# Shaping an antibody against a HigA antidote protein

The target is a HigA-family addiction module antidote protein from Photorhabdus, possibly a single domain of it.

Target sequence: MRQAIVSHPGVMVSNMLEDLGVGVRQFAKNIGVTPATVSRFLSGKTALTPALAIQLSAALGSNPAFWMRLQTNYDLR

Starting antibody Fv: VH: QVQLVQSGAEVKKPGASVKVSCKASGYTSTALVLTWVRQAPGQGLEWMGWILFGYGITNYAQRLQGRVTMTTDTSTSTAYMELRSLRSDDTAVYYCARSTFFNKLYPKNEKAPWGQGTLVTVSS VL: DIQMTQSPSSLSASVGDRVTITCRASQSINNNLNWYQQKPGKAPKLLISAASRLQSGVPSRFSGSGSGTDFTLTISSLQPDDFATYYCQQVDPSTSTFGQGTKLEIK

Modelled complex:
């Protein structure tokens, strides 16, 4: 049976920011949170909360349910 | 600039499976949602599902649930769509396309490239 | 699934005409709507994203409007290159569906 590989949502967001050339401080300002909050999330140390899902949806697109699905899949790994 | 190149045309018998590949070039990142769409001859576009490249997160059209599997291979930057238990009404051109799913911070990436299409003919 | 209904299914028009194509969603999709142009034998081409955002390289005679459930694609002055089939697509993260298409033909 092939085992699913499930990465923390912060990894996906970190890759998106790298492609855009957007730093942690700039992104934190864009979404209205501290750089420390962003850094912990991007490194996988903190979960993607519903509040953050709303902010990621506004900044990066899609909708909060998609972002929460990434966290749910990670939690159920 | 992202380019999507698909595998060549296929002819299959009913009951067989087909696996279409879609190679993405011009990317080094895995932050890509690939959408699969098919179009039967003379018909409209039918969404099949999407896959988040490199993460194995998928969502399939309800009509195709249980018959379709989408996968990715990050080492070759290639996505795959497999459709099983083929029927004659699965005859179509199959497209992969970059989704506009993450368009808020990507105004410069507003182009949403489509692959050239892969004709799959299912005949008895 | 969210149903997308395009109107009309086909229309005939002359070069220079103003053309309007509508798309109605069975439930609110906010501005998560794309418009595509497709010519025979070719992959679809994205014209408009997010209901009204004109894509790079698309002529300014194309415009999109609407939000919620009712959306419109307008071609302000039809050109010979514009005869094609047009599709709307709702791009909700859970699922996505296309309208049935509108074939725009020379009168």
């Amino acid at each position: 049976m092939r085992q699913a590989i499930v990465s923390h949502p912060g990894v996906m967001v970190s890759n998106m920011l790298e492609d855009l050339g957007v730093g942690v401080r700039q992104f934190a300002k864009n979404i209205g949170v501290t750089p420390a909050t962003v850094s912990r999330f991007l490194s996988g140390k903190t979960a993607l909360t519903p509040a953050l899902a709303i902010q990621l949806s506004a900044a990066l697109g899609s909708n909060p349910a998609f972002w929460m699905r990434l966290q749910t899949n990670y939690d159920l790994r | 600039q992202v380019q999507l190149v698909q595998s060549g045309a296929e002819v299959k018998k009913p009951g067989a499976s087909v696996k279409v590949s879609c190679k993405a070039s011009g990317y080094t990142s895995t932050a890509l949602v690939l959408t699969w769409v098919r179009q039967a001859p003379g018909q409209g576009l039918e969404w099949m599902g999407w896959i988040l490249f490199g993460y194995g997160i998928t969502n399939y059209a309800q009509r195709l649930q249980g018959r379709v599997t989408m996968t990715t291979d990050t080492s070759t930057s290639t996505a795959y769509m497999e459709l099983r238990s083929l029927r004659s009404d699965d005859t179509a051109v199959y497209y992969c396309a970059r989704s506009t799913f993450f368009n808020k911070l990507y105004p410069k990436n507003e182009k949403a490239p489509w692959g050239q299409g892969t004709l799959v003919t299912v005949s008895s | 699934d969210i149903q997308m209904t395009q109107s009309p299914s086909s229309l005939s028009a002359s070069v220079g005409d103003r053309v309007t194509i509508t798309c109605r969603a069975s439930q609110s999709i906010n501005n998560n709507l794309n418009w595509y142009q497709q010519k025979p034998g070719k992959a679809p081409k994205l014209l408009i994203s997010a209901a009204s955002r004109l894509q790079s390289g698309v002529p300014s005679r194309f415009s999109g409007s609407g939000s919620g459930t009712d959306f419109t694609l307008t071609i302000s002055s039809l050109q010979p290159d514009d005869f094609a089939t047009y599709y709307c697509q709702q791009v909700d993260p859970s699922t996505s569906t296309f309208g049935q298409g509108t074939k725009l033909e020379i009168k």

The site is mostly helical, with hydrophobic M12, M16, L20, F66, W67 and L70 alongside a loop carrying G61, S62 and N63. Antibody residues take the prefix H: (heavy) or L: (light), target residues take none, and numbering is sequential along each chain.

Every structure and binding effect here is computed, and none has been measured. Each step is compared with the parent, the best design up to that point.

## 1. What do H:A31P and H:L105M do to the starting design?

The ranking hardly moves, so neither is kept. In the parent, H:A31 in CDR-H1 rests on M16, while H:L105 in CDR-H3 lies against L20 and A59. The variant cannot be placed reliably, leaving its contacts unknown.

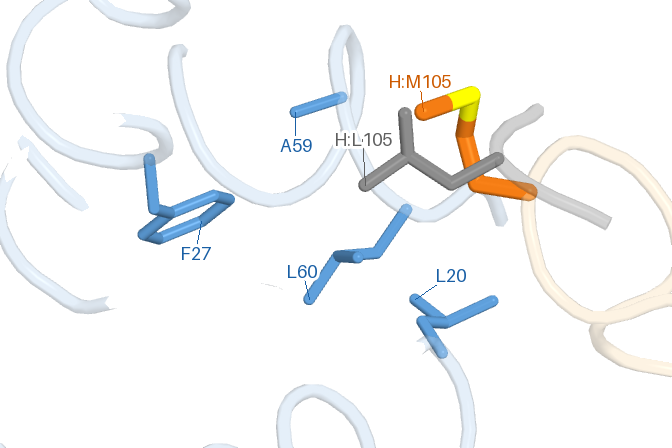
H:L105M is shown near L20, A59 and L60, with the old side chain gray, the new one orange and target residues blue. Each close-up shows one of several predicted models, with close polar atoms joined by dashes; the text follows the consensus of the predictions, so the two can differ.

## 2. How do H:Y106R and L:D92N fare?

They score level with the parent and are dropped. Old and new side chains alike only graze the target, H:106 at L20 and L:92 at N63, though H:I57 gains contact with R69. Such peripheral positions may tolerate a change of charge.

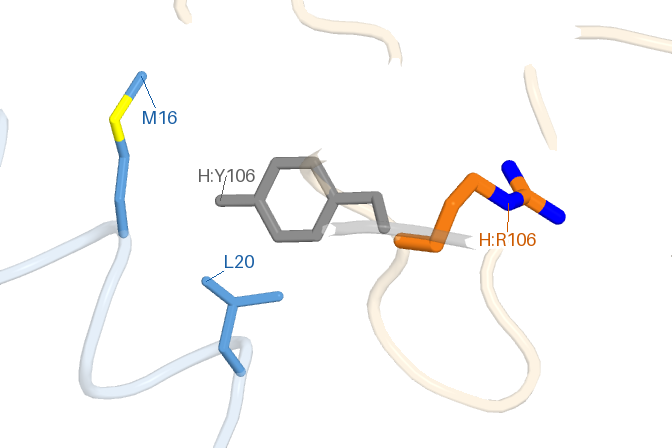
H:Y106R is shown with M16 and L20.

## 3. What follows from H:N103P with L:S94D?

The design ranks better and becomes the parent. Proline at H:103 brushes L60, as asparagine did. In CDR-L3, aspartate reaches the edge of N63, where serine had no lasting contact, and elsewhere H:F102 adds G61. Proline may stiffen CDR-H3, and a carboxylate suits an asparagine's amide, but the contributions cannot be separated.

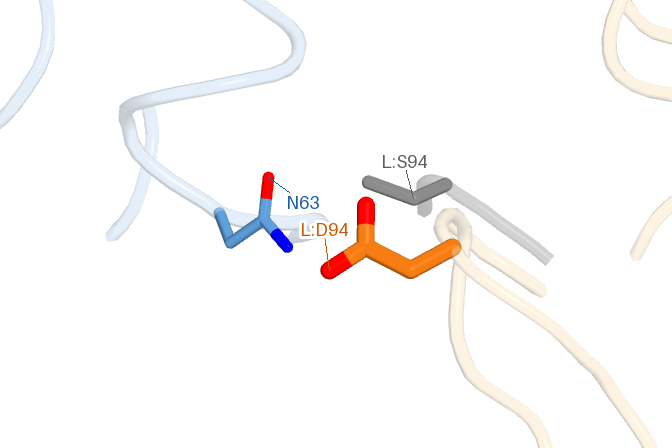
L:S94D is shown beside N63.

## 4. How does the parent respond to H:F101H and H:L105F?

The modelled interaction gets weaker, and both are discarded. H:F101 forms a backbone-to-backbone hydrogen bond with S62; histidine bonds to S62 differently and leans on F66. Phenylalanine at H:105 keeps leucine's contacts with M16 and L20 and adds D19. The altered bond, or a nonpolar ring beside an acid, could be responsible.

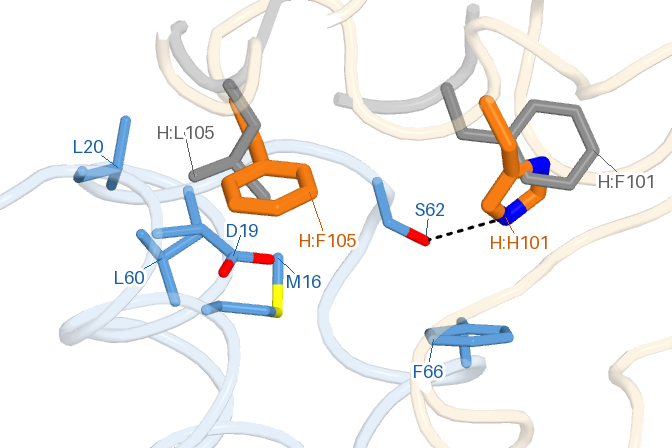
H:L105F and H:F101H are shown with M16, D19, L20, S62 and F66.

## 5. Where do H:V33L and L:P93D rank?

They rank far worse, so the parent stands. H:V33 sits against F66, and L:P93 against S62 and N63. No dependable pose emerges for the variant. Leucine may crowd F66, or aspartate may cost CDR-L3 the shape that proline gives it.

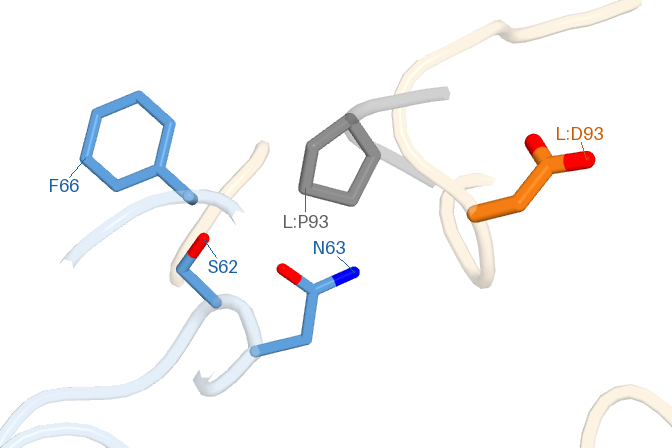
L:P93D is laid onto the parent's pose, near S62, N63 and F66.

## 6. What is the effect of H:L32P and H:L52R?

The predicted effect is strongly negative, and neither survives. H:L32 has no stable contact with the target, whereas H:L52 in CDR-H2 nestles against M12 and F66. The variant's placement is uncertain, but arginine would bring charge into a greasy patch, and proline could distort CDR-H1.

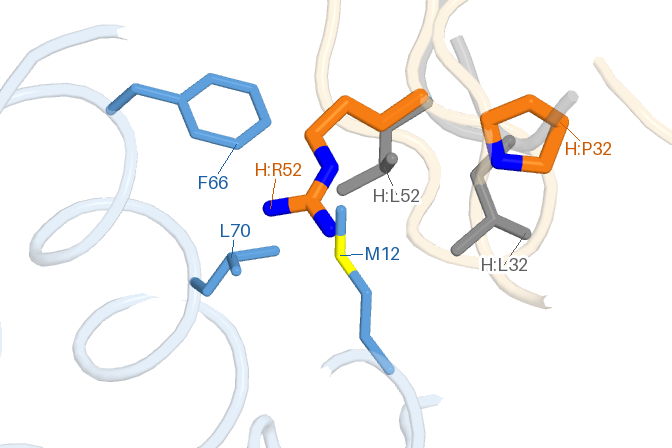
H:L52R and H:L32P are laid onto the parent's pose, with M12, F66 and L70.

## 7. What happens with H:L105M and L:V91D?

This pair is predicted to bind better, and both replacements carry forward. Methionine retains L20 but gives up leucine's contact with M16. Neither residue at L:91 steadily meets the target, although nearby L:P93 now reaches F66. An indirect adjustment of CDR-L3 is possible, but the contacts do not settle the cause.

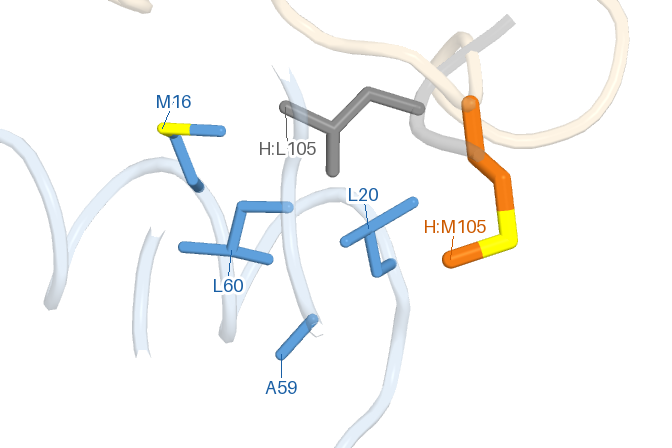
H:L105M is shown with M16, L20, A59 and L60.

## 8. How do H:Y55N and L:P93G compare with the parent?

They score below it and are set aside. H:55 trades tyrosine's packing on M12 and L70 for a hydrogen bond to N73. Glycine only skims S62 and N63 and loses F66, while the bond that L:D94 now makes to N63 disappears. New hydrogen bonds from H:K104 to the A58 backbone and from the L:D92 backbone to N63 apparently cannot compensate.

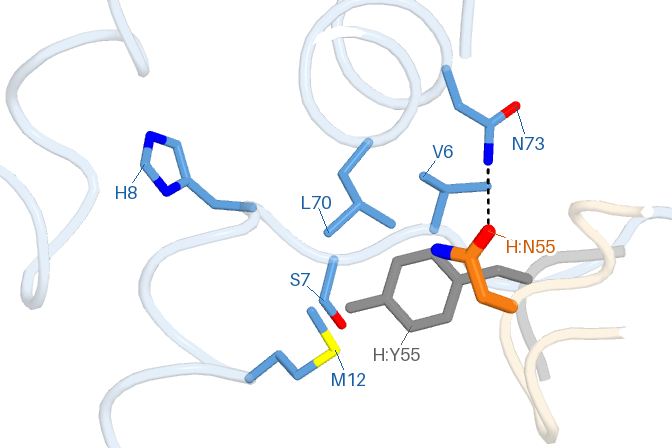
H:Y55N is shown with S7, H8, M12, L70 and N73.

## 9. What comes of H:F102V and L:P93K?

Predicted binding is much worse, and the parent stays. H:F102 lies among M12, M16, S62, F66 and W67, while L:P93 covers S62, N63 and F66. With no trustworthy pose, the cause is an inference: valine is probably too small for that hydrophobic space, and flexible, charged lysine is little like proline.

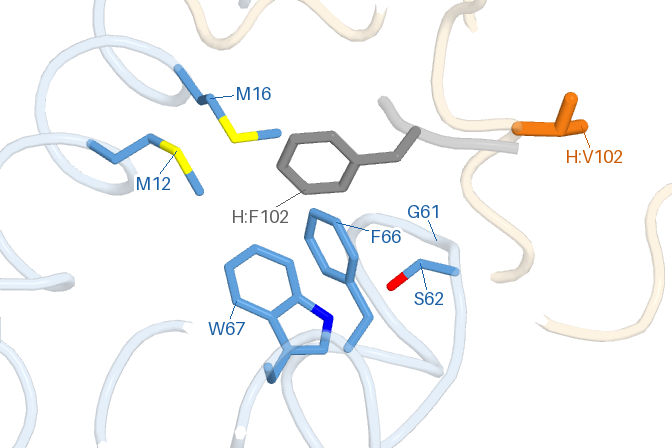
H:F102V is laid onto the parent's pose, among M12, M16, S62, F66 and W67.

## 10. How do H:F101Q and L:D94T turn out?

The variant scores far below the parent and is dropped. H:F101 both packs against S62 and bonds to its backbone, and L:D94 hydrogen-bonds to N63. The new contacts cannot be modelled with confidence. Glutamine lacks the ring and threonine the carboxylate, so either hold on the target loop might fail.

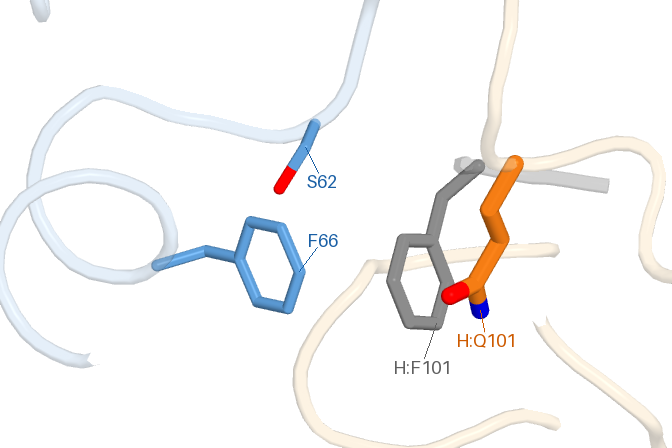
H:F101Q is shown with S62 and F66.

## 11. What about H:A31S with H:M105L?

The predicted effect is neutral, and neither is adopted. Serine sits against M12 and M16 just as alanine does, and leucine adds M16 to the L20 contact. Hydrogen bonds appear from H:T30 to N15 and from H:Y55 to the H8 backbone, without lifting the ranking. Leucine and methionine seem roughly interchangeable here.

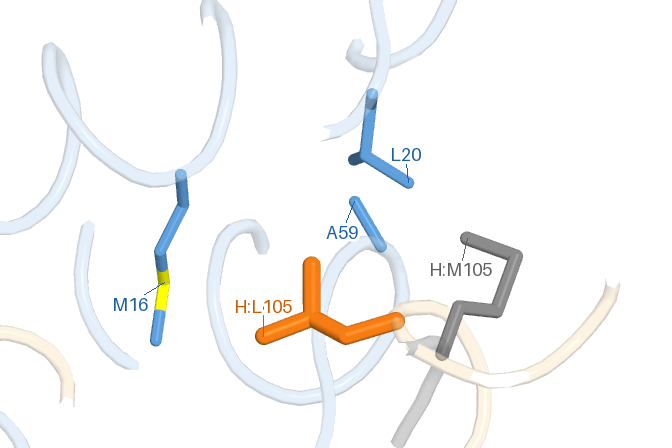
H:M105L is shown with M16, L20 and A59.

## 12. What do H:A31I and L:D94G do?

The modelled interaction becomes much weaker, leaving the parent in place. Isoleucine keeps M12 and M16, but glycine forfeits the bond to N63. H:F101 also stops packing on S62, while H:K104 gains a bond to the A59 backbone. A looser grip on the target loop is a plausible cause, though isoleucine's bulk may contribute.

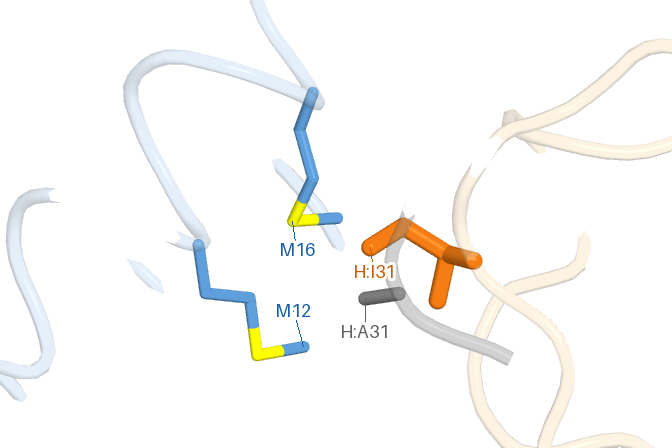
H:A31I is shown against M12 and M16.

## 13. How do H:Y55R and H:I57S perform?

They rank far worse and go no further. In the parent's CDR-H2, H:Y55 covers M12 and L70, and H:I57 lies along R69, L70 and N73. The variant's pose is unresolved. Both replacements remove hydrophobic cover from L70, which may explain the decline.

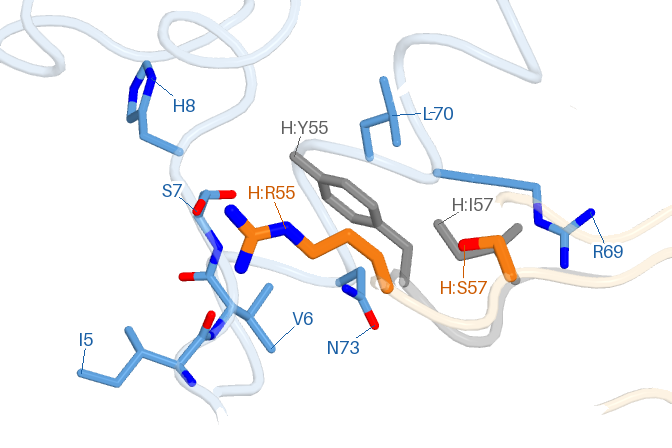
H:Y55R and H:I57S are laid onto the parent's pose, with S7, H8, R69, L70 and N73.

## 14. What results from H:Y106V and L:D94Q?

This design is predicted to bind far worse, so both are dropped. Valine loses only tyrosine's faint touch on L20. Glutamine, longer than aspartate and uncharged, merely brushes N63 without the hydrogen bond. Together with steps 10 and 12, this suggests L:D94 matters, although it never changes alone.

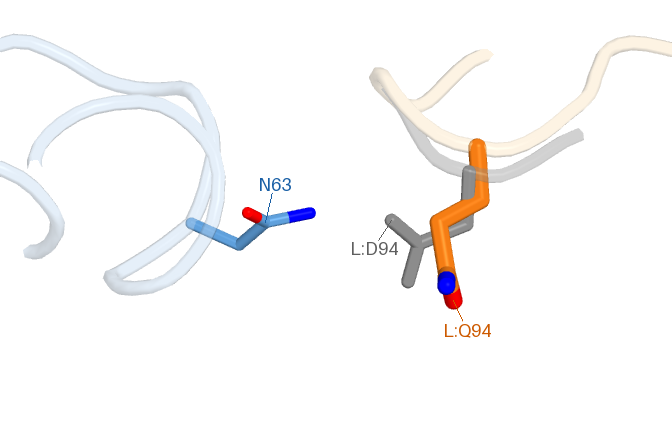
L:D94Q is shown beside N63.

## 15. How do H:I57L and H:F101W affect the design?

The modelled interaction gets stronger, giving a new parent. Leucine keeps R69, L70 and N73 and adds F66. Tryptophan preserves the backbone bond and packing at S62, and it too reaches F66. Elsewhere, H:L52 meets F66, H:M105 meets D19 and H:K104 bonds to the A59 backbone, while H:A31 leaves M12. Fuller burial of F66 may account for the gain.

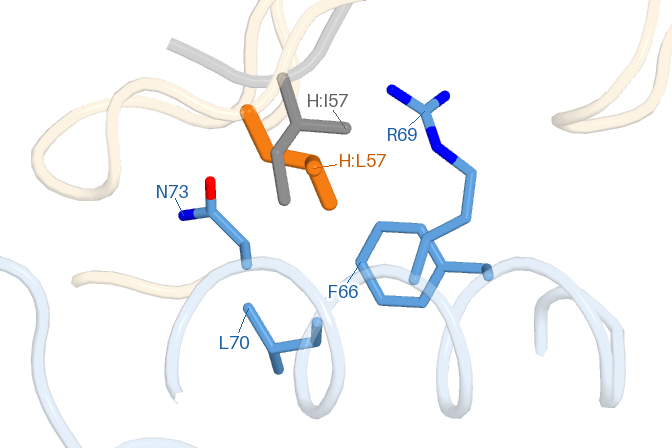
H:I57L is shown with F66, R69, L70 and N73.

## 16. Where do H:L57I and H:Y106R leave things?

The variant scores above the parent, and both are kept. The restored isoleucine holds L70 and N73 but releases F66 and R69. Neither tyrosine nor arginine at H:106 engages the target consistently, so the contacts do not explain the improvement.

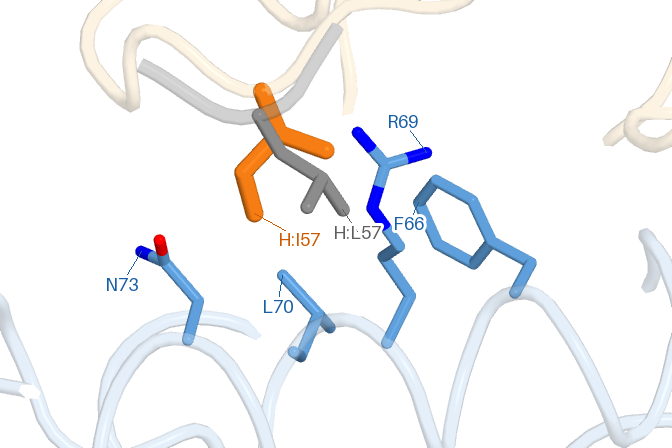
H:L57I is shown with F66, R69, L70 and N73.

## The resulting design

Step 16 gives the best design overall, ranking far better than the start with a confidently predicted interface. It carries H:F101W, H:N103P, H:L105M, H:Y106R, L:V91D and L:S94D.

Final sequence: VH: QVQLVQSGAEVKKPGASVKVSCKASGYTSTALVLTWVRQAPGQGLEWMGWILFGYGITNYAQRLQGRVTMTTDTSTSTAYMELRSLRSDDTAVYYCARSTWFPKMRPKNEKAPWGQGTLVTVSS VL: DIQMTQSPSSLSASVGDRVTITCRASQSINNNLNWYQQKPGKAPKLLISAASRLQSGVPSRFSGSGSGTDFTLTISSLQPDDFATYYCQQDDPDTSTFGQGTKLEIK

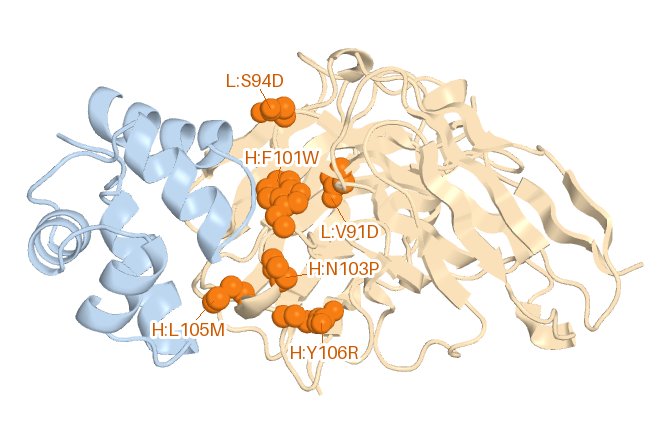
The whole final complex is shown with the target pale blue, the antibody pale orange and side chains that differ from the start as orange spheres.

## What this target wants

The predictions favor a hydrophobic centre, with phenylalanine at H:102 among M12, M16, F66 and W67, and H:W50 and H:L52 against F66. Beside it, they favor tyrosine at H:55 on M12, isoleucine or leucine at H:57 on L70, and methionine or leucine at H:105 on L20. Small alanine or serine suits H:31.

Along the target loop, the preferred arrangement is a large, hydrophobic aromatic at H:101 with its backbone bonded to S62, proline at L:93, and aspartate at L:94 bonded to N63. Hydrogen bonds from H:T30 to D19, the H:T58 backbone to R69 and H:K104 to the A59 backbone complete the modelled interface.

Because replacements come in pairs, individual effects remain inferences. Still, the predictions argue against shrinking H:F102, putting charged or small polar side chains at H:52, H:55 or H:57, and replacing L:P93 or L:D94.